The binder covered a long, helical surface of the chromosome partition protein Smc from a Candidatus Anoxychlamydiales bacterium, where hydrophobic side chains lay among charged ones. It was a 64-residue minibinder with two helices and a C-terminal loop. All structures and binding changes described here came from computation, and none was checked by experiment.

Target sequence: MSTQSGEIRLREQAKGAVARLRELLEEQSNKTVKEIQALELTAKKIEALMQEVKSLSLGNQELADQLLPKHSKEAVLQEMSKIDLQIASLNDSFSHIHQQIQIGEKKLQQFKQSFEEKIQQEEQSFEEKIQRIESLKKMFL

Starting binder: DDDDDLDDDDLDDDSSPLERKSRRELRKLRRIYRAVADSPEEKAQIDANFKELFEATKKFNFFN

Computed backbone of the complex, before any changes:
Amino acid sequence: MSTQSGEIRLREQAKGAVARLRELLEEQSNKTVKEIQALELTAKKIEALMQEVKSLSLGNQELADQLLPKHSKEAVLQEMSKIDLQIASLNDSFSHIHQQIQIGEKKLQQFKQSFEEKIQQEEQSFEEKIQRIESLKKMFL
Amino acid sequence: DDDDDLDDDDLDDDSSPLERKSRRELRKLRRIYRAVADSPEEKAQIDANFKELFEATKKFNFFN
């Protein structure tokens, strides 16, 4: 009466562990998606800052052209070159964040696929062995 | 059933609750799969596969 319970219990425990593991994997996936969304918001902030700085730089250039004598314009142009370097730095940060988003999405997809494949392989091997044990027990009854 | 996997993660306070729960389920599953292995070679293969799975749980934070 109790000799069949060993294999049934192992199968039930394995099924339960795999089910909880898949739930935990999905929960981690959702956490990673939230992190990606936070990076997207940061990228939008950087983009907005680039546009604001660019607009202010162009406005300052126009004011300098209208209001300053020629020798004073060179000082303004020198400061605008510094602003151009800051815009380039922001653009590099924007590109880096977009690359990190793409890397994170790809790593998450590869992780989910690889992890699931390994679990399925072990689950399949386990089930084959359990069925073999059950078959051998039937032969001797 | 050996207690040789009890020393791995009980002292790691930096791991997330999801990471700890995932490692616990992996330890249960490894023990179950090892229980039906026919040879030391099969047990070693199970251990190798689960080592990769354990390492994967440490990298759940893809951006930190």

Each mutant was built on the best design so far, called the reference, and compared with it. Mutations always refer to binder residues.

Once Val36Leu was introduced, the predicted interaction weakened sharply. Val36, on the first helix, had nestled against target Phe126, Lys129, Ile130 and Ile133, whereas the mutant could not be placed reliably. Leucine is just as hydrophobic but reaches farther, so it may have overfilled the site.

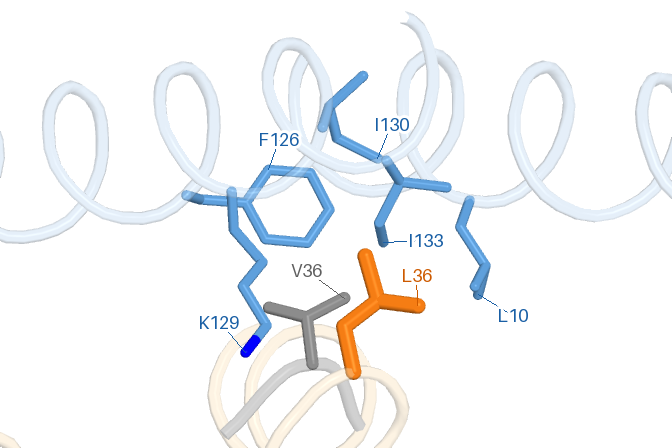
Val36Leu beside target Phe126, Lys129, Ile130 and Ile133, with the old side chain gray, the new one orange and target residues blue. Here and below, any dashes link polar atoms that lie close in one sampled model; a bond that most other predictions lack is treated as absent in the text.

After Lys21Ala, the binder was predicted to hold the target more tightly than the reference did. Both side chains touched target Leu24 from the first helix, but an unfavorable approach between binder Lys28 and target Arg20 disappeared. Removing a positive charge from this region may have eased repulsion, and alanine also suits a helix. This mutant became the reference.

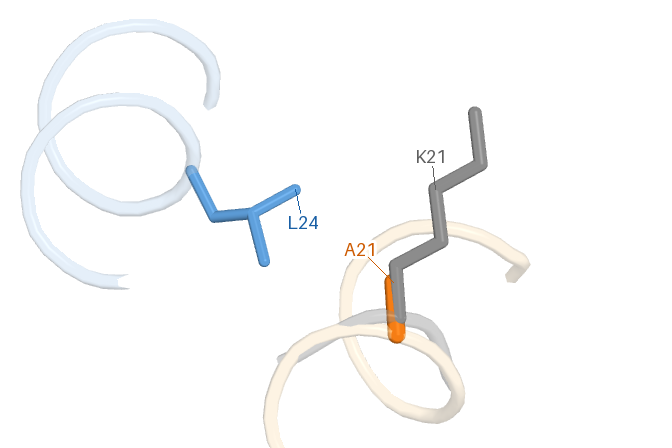
Lys21Ala next to target Leu24.

The Phe60Met and Phe63Leu mutant, modelled with the target, appeared to be a stronger binder. In the C-terminal loop, Met60 preserved the backbone hydrogen bond to target Gln28 and the packing against Gln28 and Phe111. Leu63 still touched target Ile36 and Leu39, but exchanged Gln100 and Gly104 for Thr32 and Glu35. Slimmer hydrophobic side chains may have let the loop settle better, though neither mutation was tested alone. Both were carried forward.

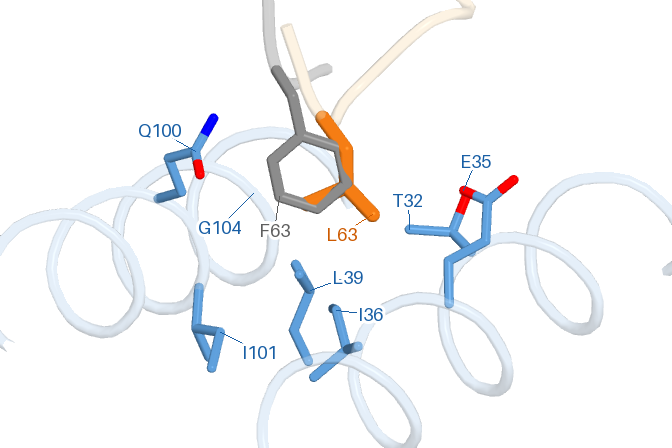
Phe63Leu among target Thr32, Glu35, Ile36, Leu39, Gln100 and Gly104.

For Glu25Asp with Asp38Thr, predicted affinity went far down. On the first helix, Asp25 kept its contacts with target Arg20 and Leu21 and gained a salt bridge to Arg20. In the loop between the helices, however, Thr38 gave up the salt bridge to target Lys129, and binder Glu42 lost its own bridge to that lysine. Disrupting this acidic pair plausibly outweighed the gain.

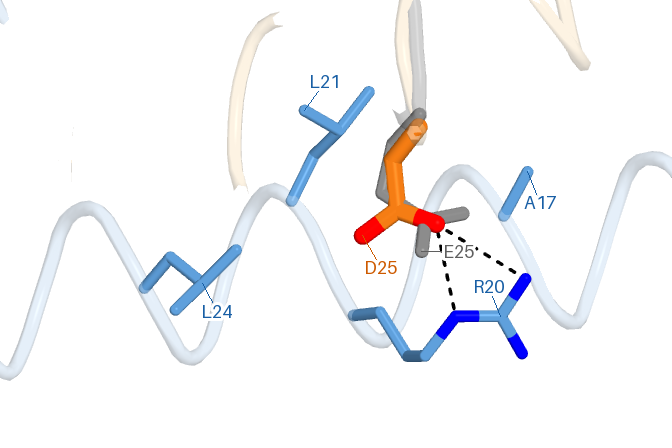
Glu25Asp near target Ala17, Arg20, Leu21 and Leu24.

Glu42Leu and Phe62Met, applied together, yielded a much looser predicted binder with no dependable placement. Glu42, on the second helix, had paired with target Lys129, while Phe62, in the C-terminal loop, had lain against target Gln28, Thr32, Lys107, Leu108 and Phe111. A charge and an aromatic ring were removed at once, so this mutant could not separate their effects.

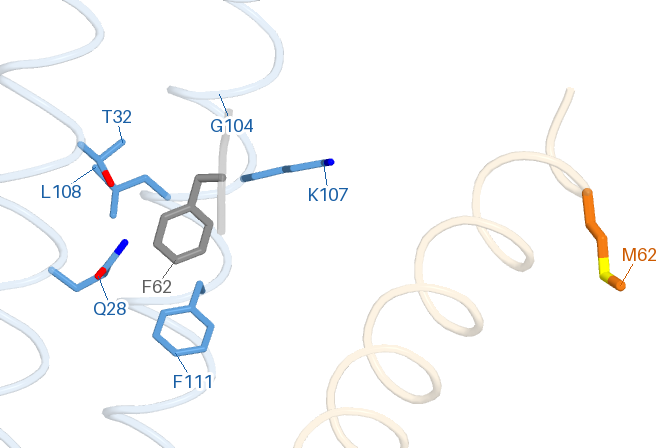
Phe62Met overlaid on the reference pose, near target Thr32, Lys107, Leu108 and Phe111.

With Leu29Phe and Phe62Ala swapped in, the binder ended up far weaker in the prediction, and its position was uncertain. Leu29, on the first helix, had fitted against target Ala14, Ala17 and Val18. A ring could have crowded that spot, while alanine would have left most of the space of Phe62 empty.

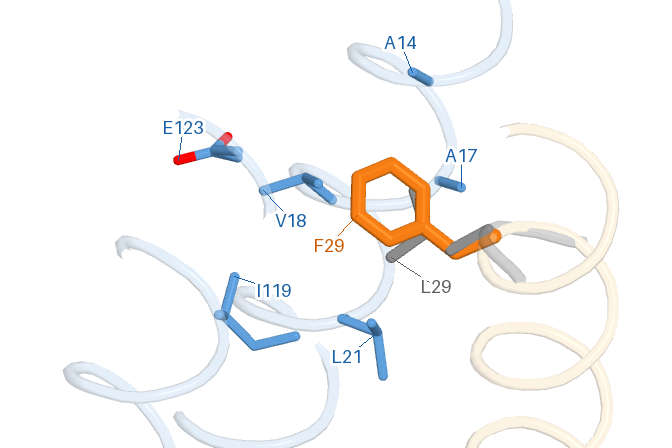
Leu29Phe overlaid on the reference pose, near target Ala14, Ala17, Val18 and Leu21.

Once Glu25Asp and Leu29Met were introduced, the computed interaction became much weaker. No trustworthy complex remained to show their contacts. Aspartate shortened the side chain lying along target Arg20 and Leu21 and is less favorable in helices, while methionine replaced a branched shape with a flexible one. Either could have contributed.

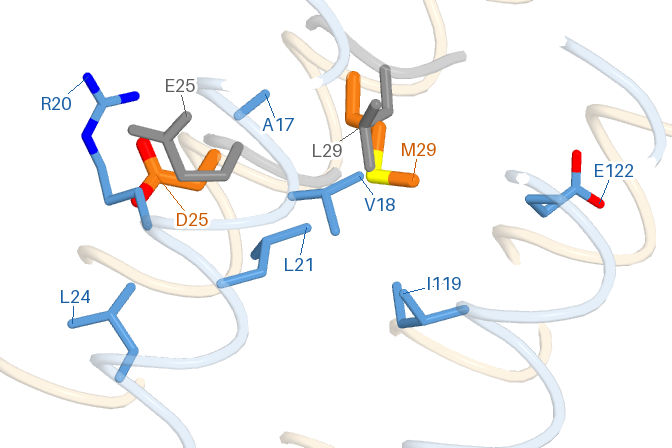
Leu29Met and Glu25Asp near target Ala17, Val18, Arg20 and Leu21.

After Glu25Tyr and Glu52His, the binder was expected to hold on far more loosely, and it found no convincing pose. Tyrosine put a bulky, uncharged ring beside target Arg20. On the second helix, histidine replaced the acid that had paired with target Lys118. Both mutations thus withdrew negative charge from basic neighbors, a possible reason for the decline.

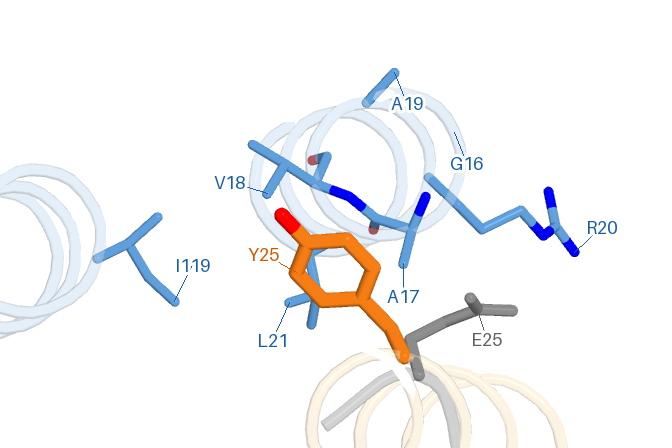
Glu25Tyr overlaid on the reference pose, near target Ala17, Arg20 and Leu21.

The Phe62Thr mutant, modelled in the complex, looked much weaker than the reference. Threonine maintained none of the ring's contacts, and binder Met60 lost its backbone hydrogen bond to target Gln28. New contacts, including binder Lys59 against target Phe111, did not compensate. As a lone mutation, it suggested that Phe62 anchored the surrounding loop.

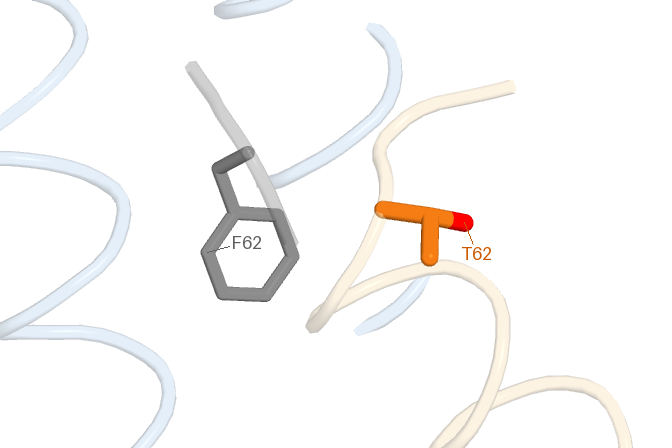
Phe62Thr with the old binder overlaid on the new pose, and no target residue near enough to draw.

For Leu29Ile with Tyr33Met, predicted affinity fell steeply, and the binding arrangement was unresolved. Tyr33, a helical turn beyond Leu29, had rested on target Glu122 and Phe126. Methionine lacked its flat face, and isoleucine moved the branch at position 29 closer to the backbone. Staying hydrophobic was apparently not enough for this pair.

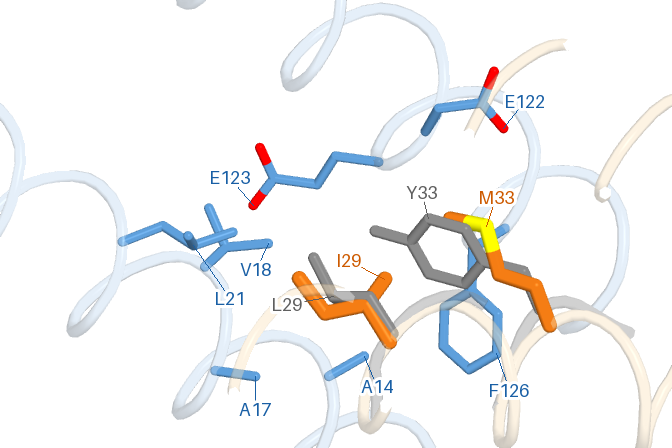
Leu29Ile and Tyr33Met near target Ala14, Ala17, Val18, Glu122 and Phe126.

Glu42Leu, applied alone, yielded a far looser predicted binder that could not be positioned with confidence. Leucine could not replace the salt bridge to target Lys129, which pointed to a need for an acid here. This mutation could also have accounted for the earlier result with Phe62Met, leaving the effect of that methionine unknown.

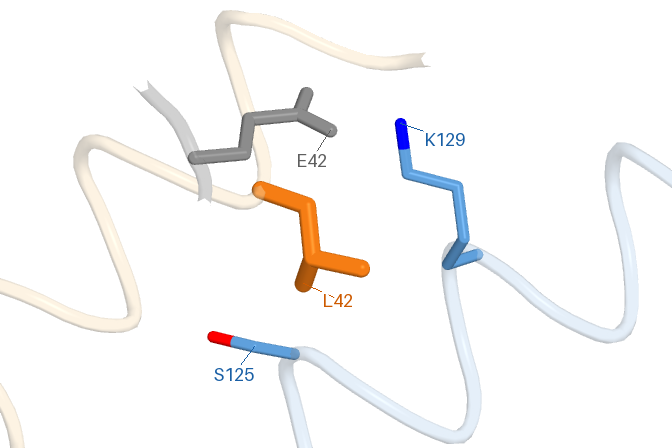
Glu42Leu overlaid on the reference pose, beside target Ser125 and Lys129.

With Thr57Val swapped in, the binder came out much weaker in the computation. Both side chains touched target Phe115 from the second helix, and they differ only in a hydroxyl versus a methyl group. Elsewhere, binder Met60 lost its hydrogen bond to target Gln28, and binder Lys28 again approached target Arg20. The local contact did not explain so large a change.

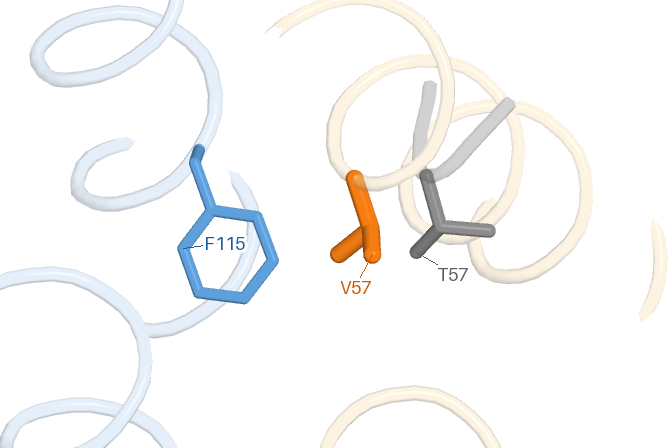
Thr57Val against target Phe115.

Once Glu42Asp and Leu63Asn were introduced, the modelled interaction weakened greatly. Asp42 kept the salt bridge to target Lys129, but Asn63 let go of target Thr32, Glu35, Ile36 and Leu39, and the bond from binder Met60 to target Gln28 vanished. A polar amide on a largely hydrophobic patch seemed the likelier cause, though it was not isolated.

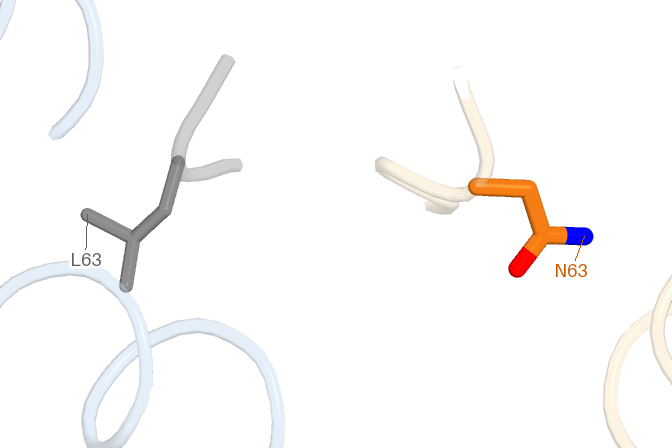
Leu63Asn with the old binder overlaid on the new pose, and no target residue within drawing range.

After Val36Leu and Phe50Thr, the predicted hold was far looser, with no reliable pose. Phe50, on the second helix, had leaned on target Glu122, and threonine offered much less surface. Because Val36Leu alone had done similar damage in an earlier background, little could be concluded about position 50.

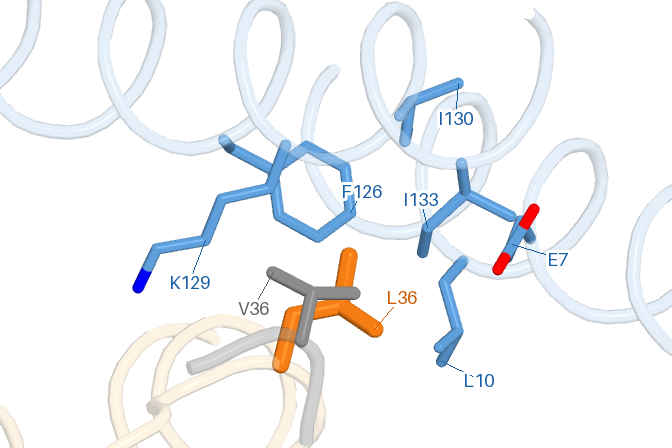
Val36Leu near target Leu10, Phe126, Lys129, Ile130 and Ile133.

The Asp14Gly and Ser22Met mutant, modelled with the target, appeared to bind more strongly. Position 14, in the N-terminal loop, made no lasting contact before or after. On the first helix, Ser22 had only grazed target Leu21 and Leu24, whereas Met22 packed against both and reached Phe115. Binder Leu63 also gained a backbone hydrogen bond to target Gln100. Filling the hydrophobic gap was a plausible explanation, although glycine may have contributed. This mutant became the reference.

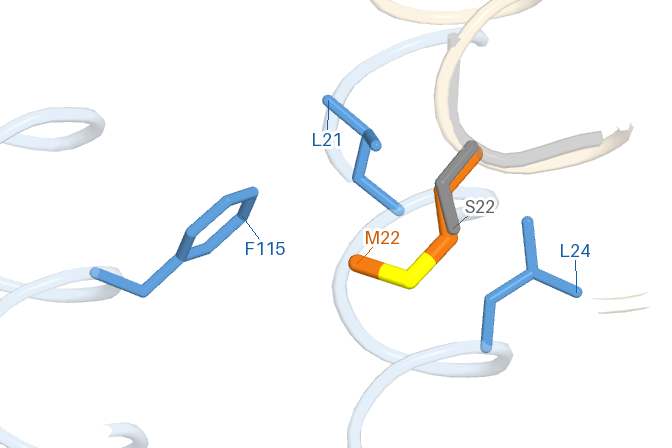
Ser22Met facing target Leu21, Leu24 and Phe115.

For Ala56Ile with Phe62Thr, predicted affinity went down. On the second helix, Ile56 added target Phe111 and Ser114 to its contact with Phe115. Thr62 again failed to engage the target, and binder Met60 again lost its hydrogen bond. The drop was milder than with Phe62Thr alone, but the reference had changed, so isoleucine could not be credited.

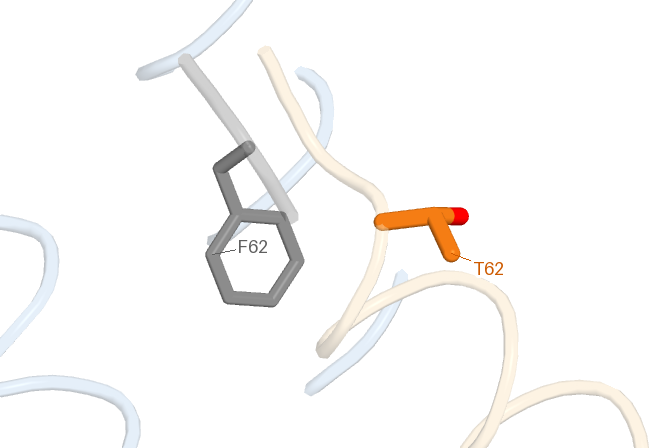
Phe62Thr with the old binder overlaid on the new pose, and no target residue close enough to show.

Phe50Leu and Glu52Thr, applied together, yielded a binder predicted to be about equal to the reference, which was retained. Leu50 only brushed target Glu122, and Thr52 traded the salt bridge to target Lys118 for a glancing contact. These interactions therefore seemed dispensable, which made Glu25Tyr the more likely source of the earlier loss with Glu52His.

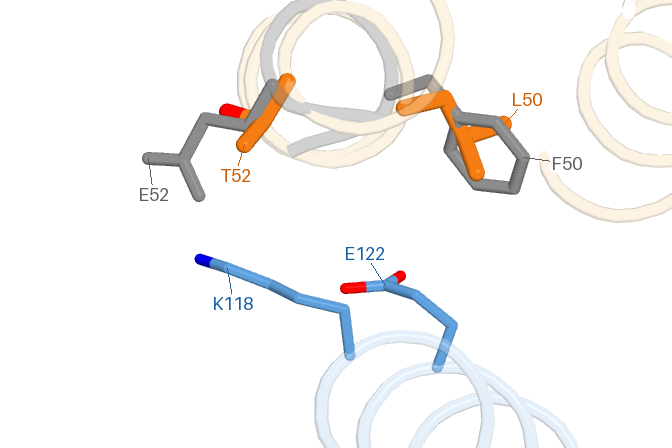
Glu52Thr and Phe50Leu beside target Lys118 and Glu122.

With Glu42Pro and Leu63Ile swapped in, the binder was predicted to be far weaker and had no well-defined pose. Proline removed the acid facing target Lys129 and could have distorted the second helix. Isoleucine reshaped the side chain that had met target Ile36 and Leu39, but its share of the loss was unclear.

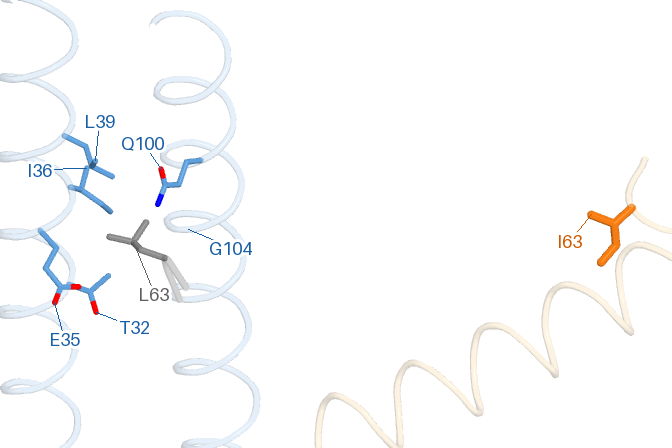
Leu63Ile overlaid on the reference pose, near target Glu35, Ile36, Leu39 and Gln100.

Once Ala21Lys and Met22Ser were introduced, restoring the starting residues, the predicted interaction weakened markedly. Lys21 still touched target Leu24, but Ser22 barely reached Leu21 and Leu24. Binder Met22 had contacted target Phe115, and now neither position 22 nor Leu26 did. This supported the value of Ala21 and Met22 as a pair, since Gly14 remained and did not prevent the loss.

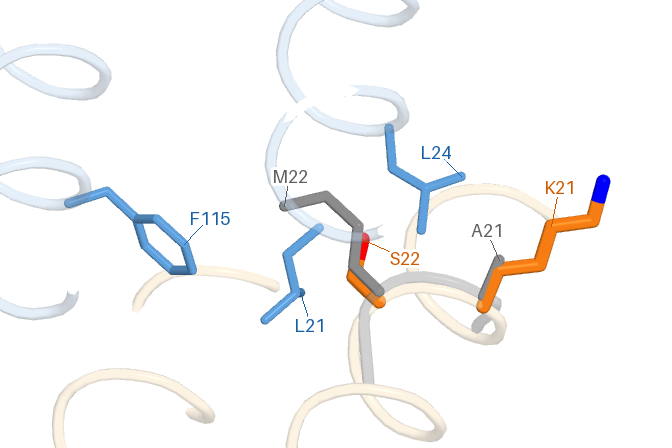
Met22Ser and Ala21Lys near target Leu21, Leu24 and Phe115.

The best design overall carried Asp14Gly, Lys21Ala, Ser22Met, Phe60Met and Phe63Leu. It was predicted to bind far better than the starting design, with a confidently modelled interface.

Final binder: DDDDDLDDDDLDDGSSPLERAMRRELRKLRRIYRAVADSPEEKAQIDANFKELFEATKKMNFLN

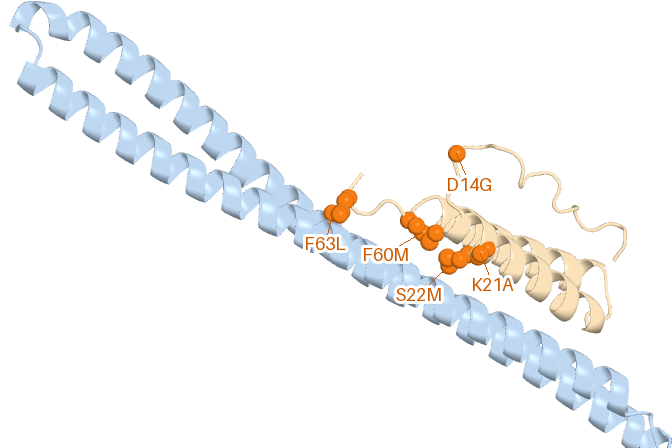
The final complex, with the target pale blue, the binder pale orange and the mutated side chains as orange spheres.

Taken together, the predictions favored closely fitted hydrophobic side chains along the binder's first helix: methionine at 22 against target Leu21, Leu24 and Phe115, and valine at 36 against target Phe126, Ile130 and Ile133, with alanine preferred to lysine at 21. Glu25, Leu29 and Tyr33 seemed best kept, although they were changed only in pairs. Target Lys129 called for an acid at binder position 42, and probably at 38, while positions 50 and 52 looked more tolerant.

In the C-terminal loop, the predictions favored Phe62 against target Leu108 and Phe111, flanked by Met60, with its backbone bonded to target Gln28, and by Leu63 on target Ile36 and Leu39. They argued against small or polar residues at binder positions 62 and 63, loss of charge at 42, leucine at 36 and valine at 57. Those last two showed that even a conservative mutation could carry a large predicted cost on this surface.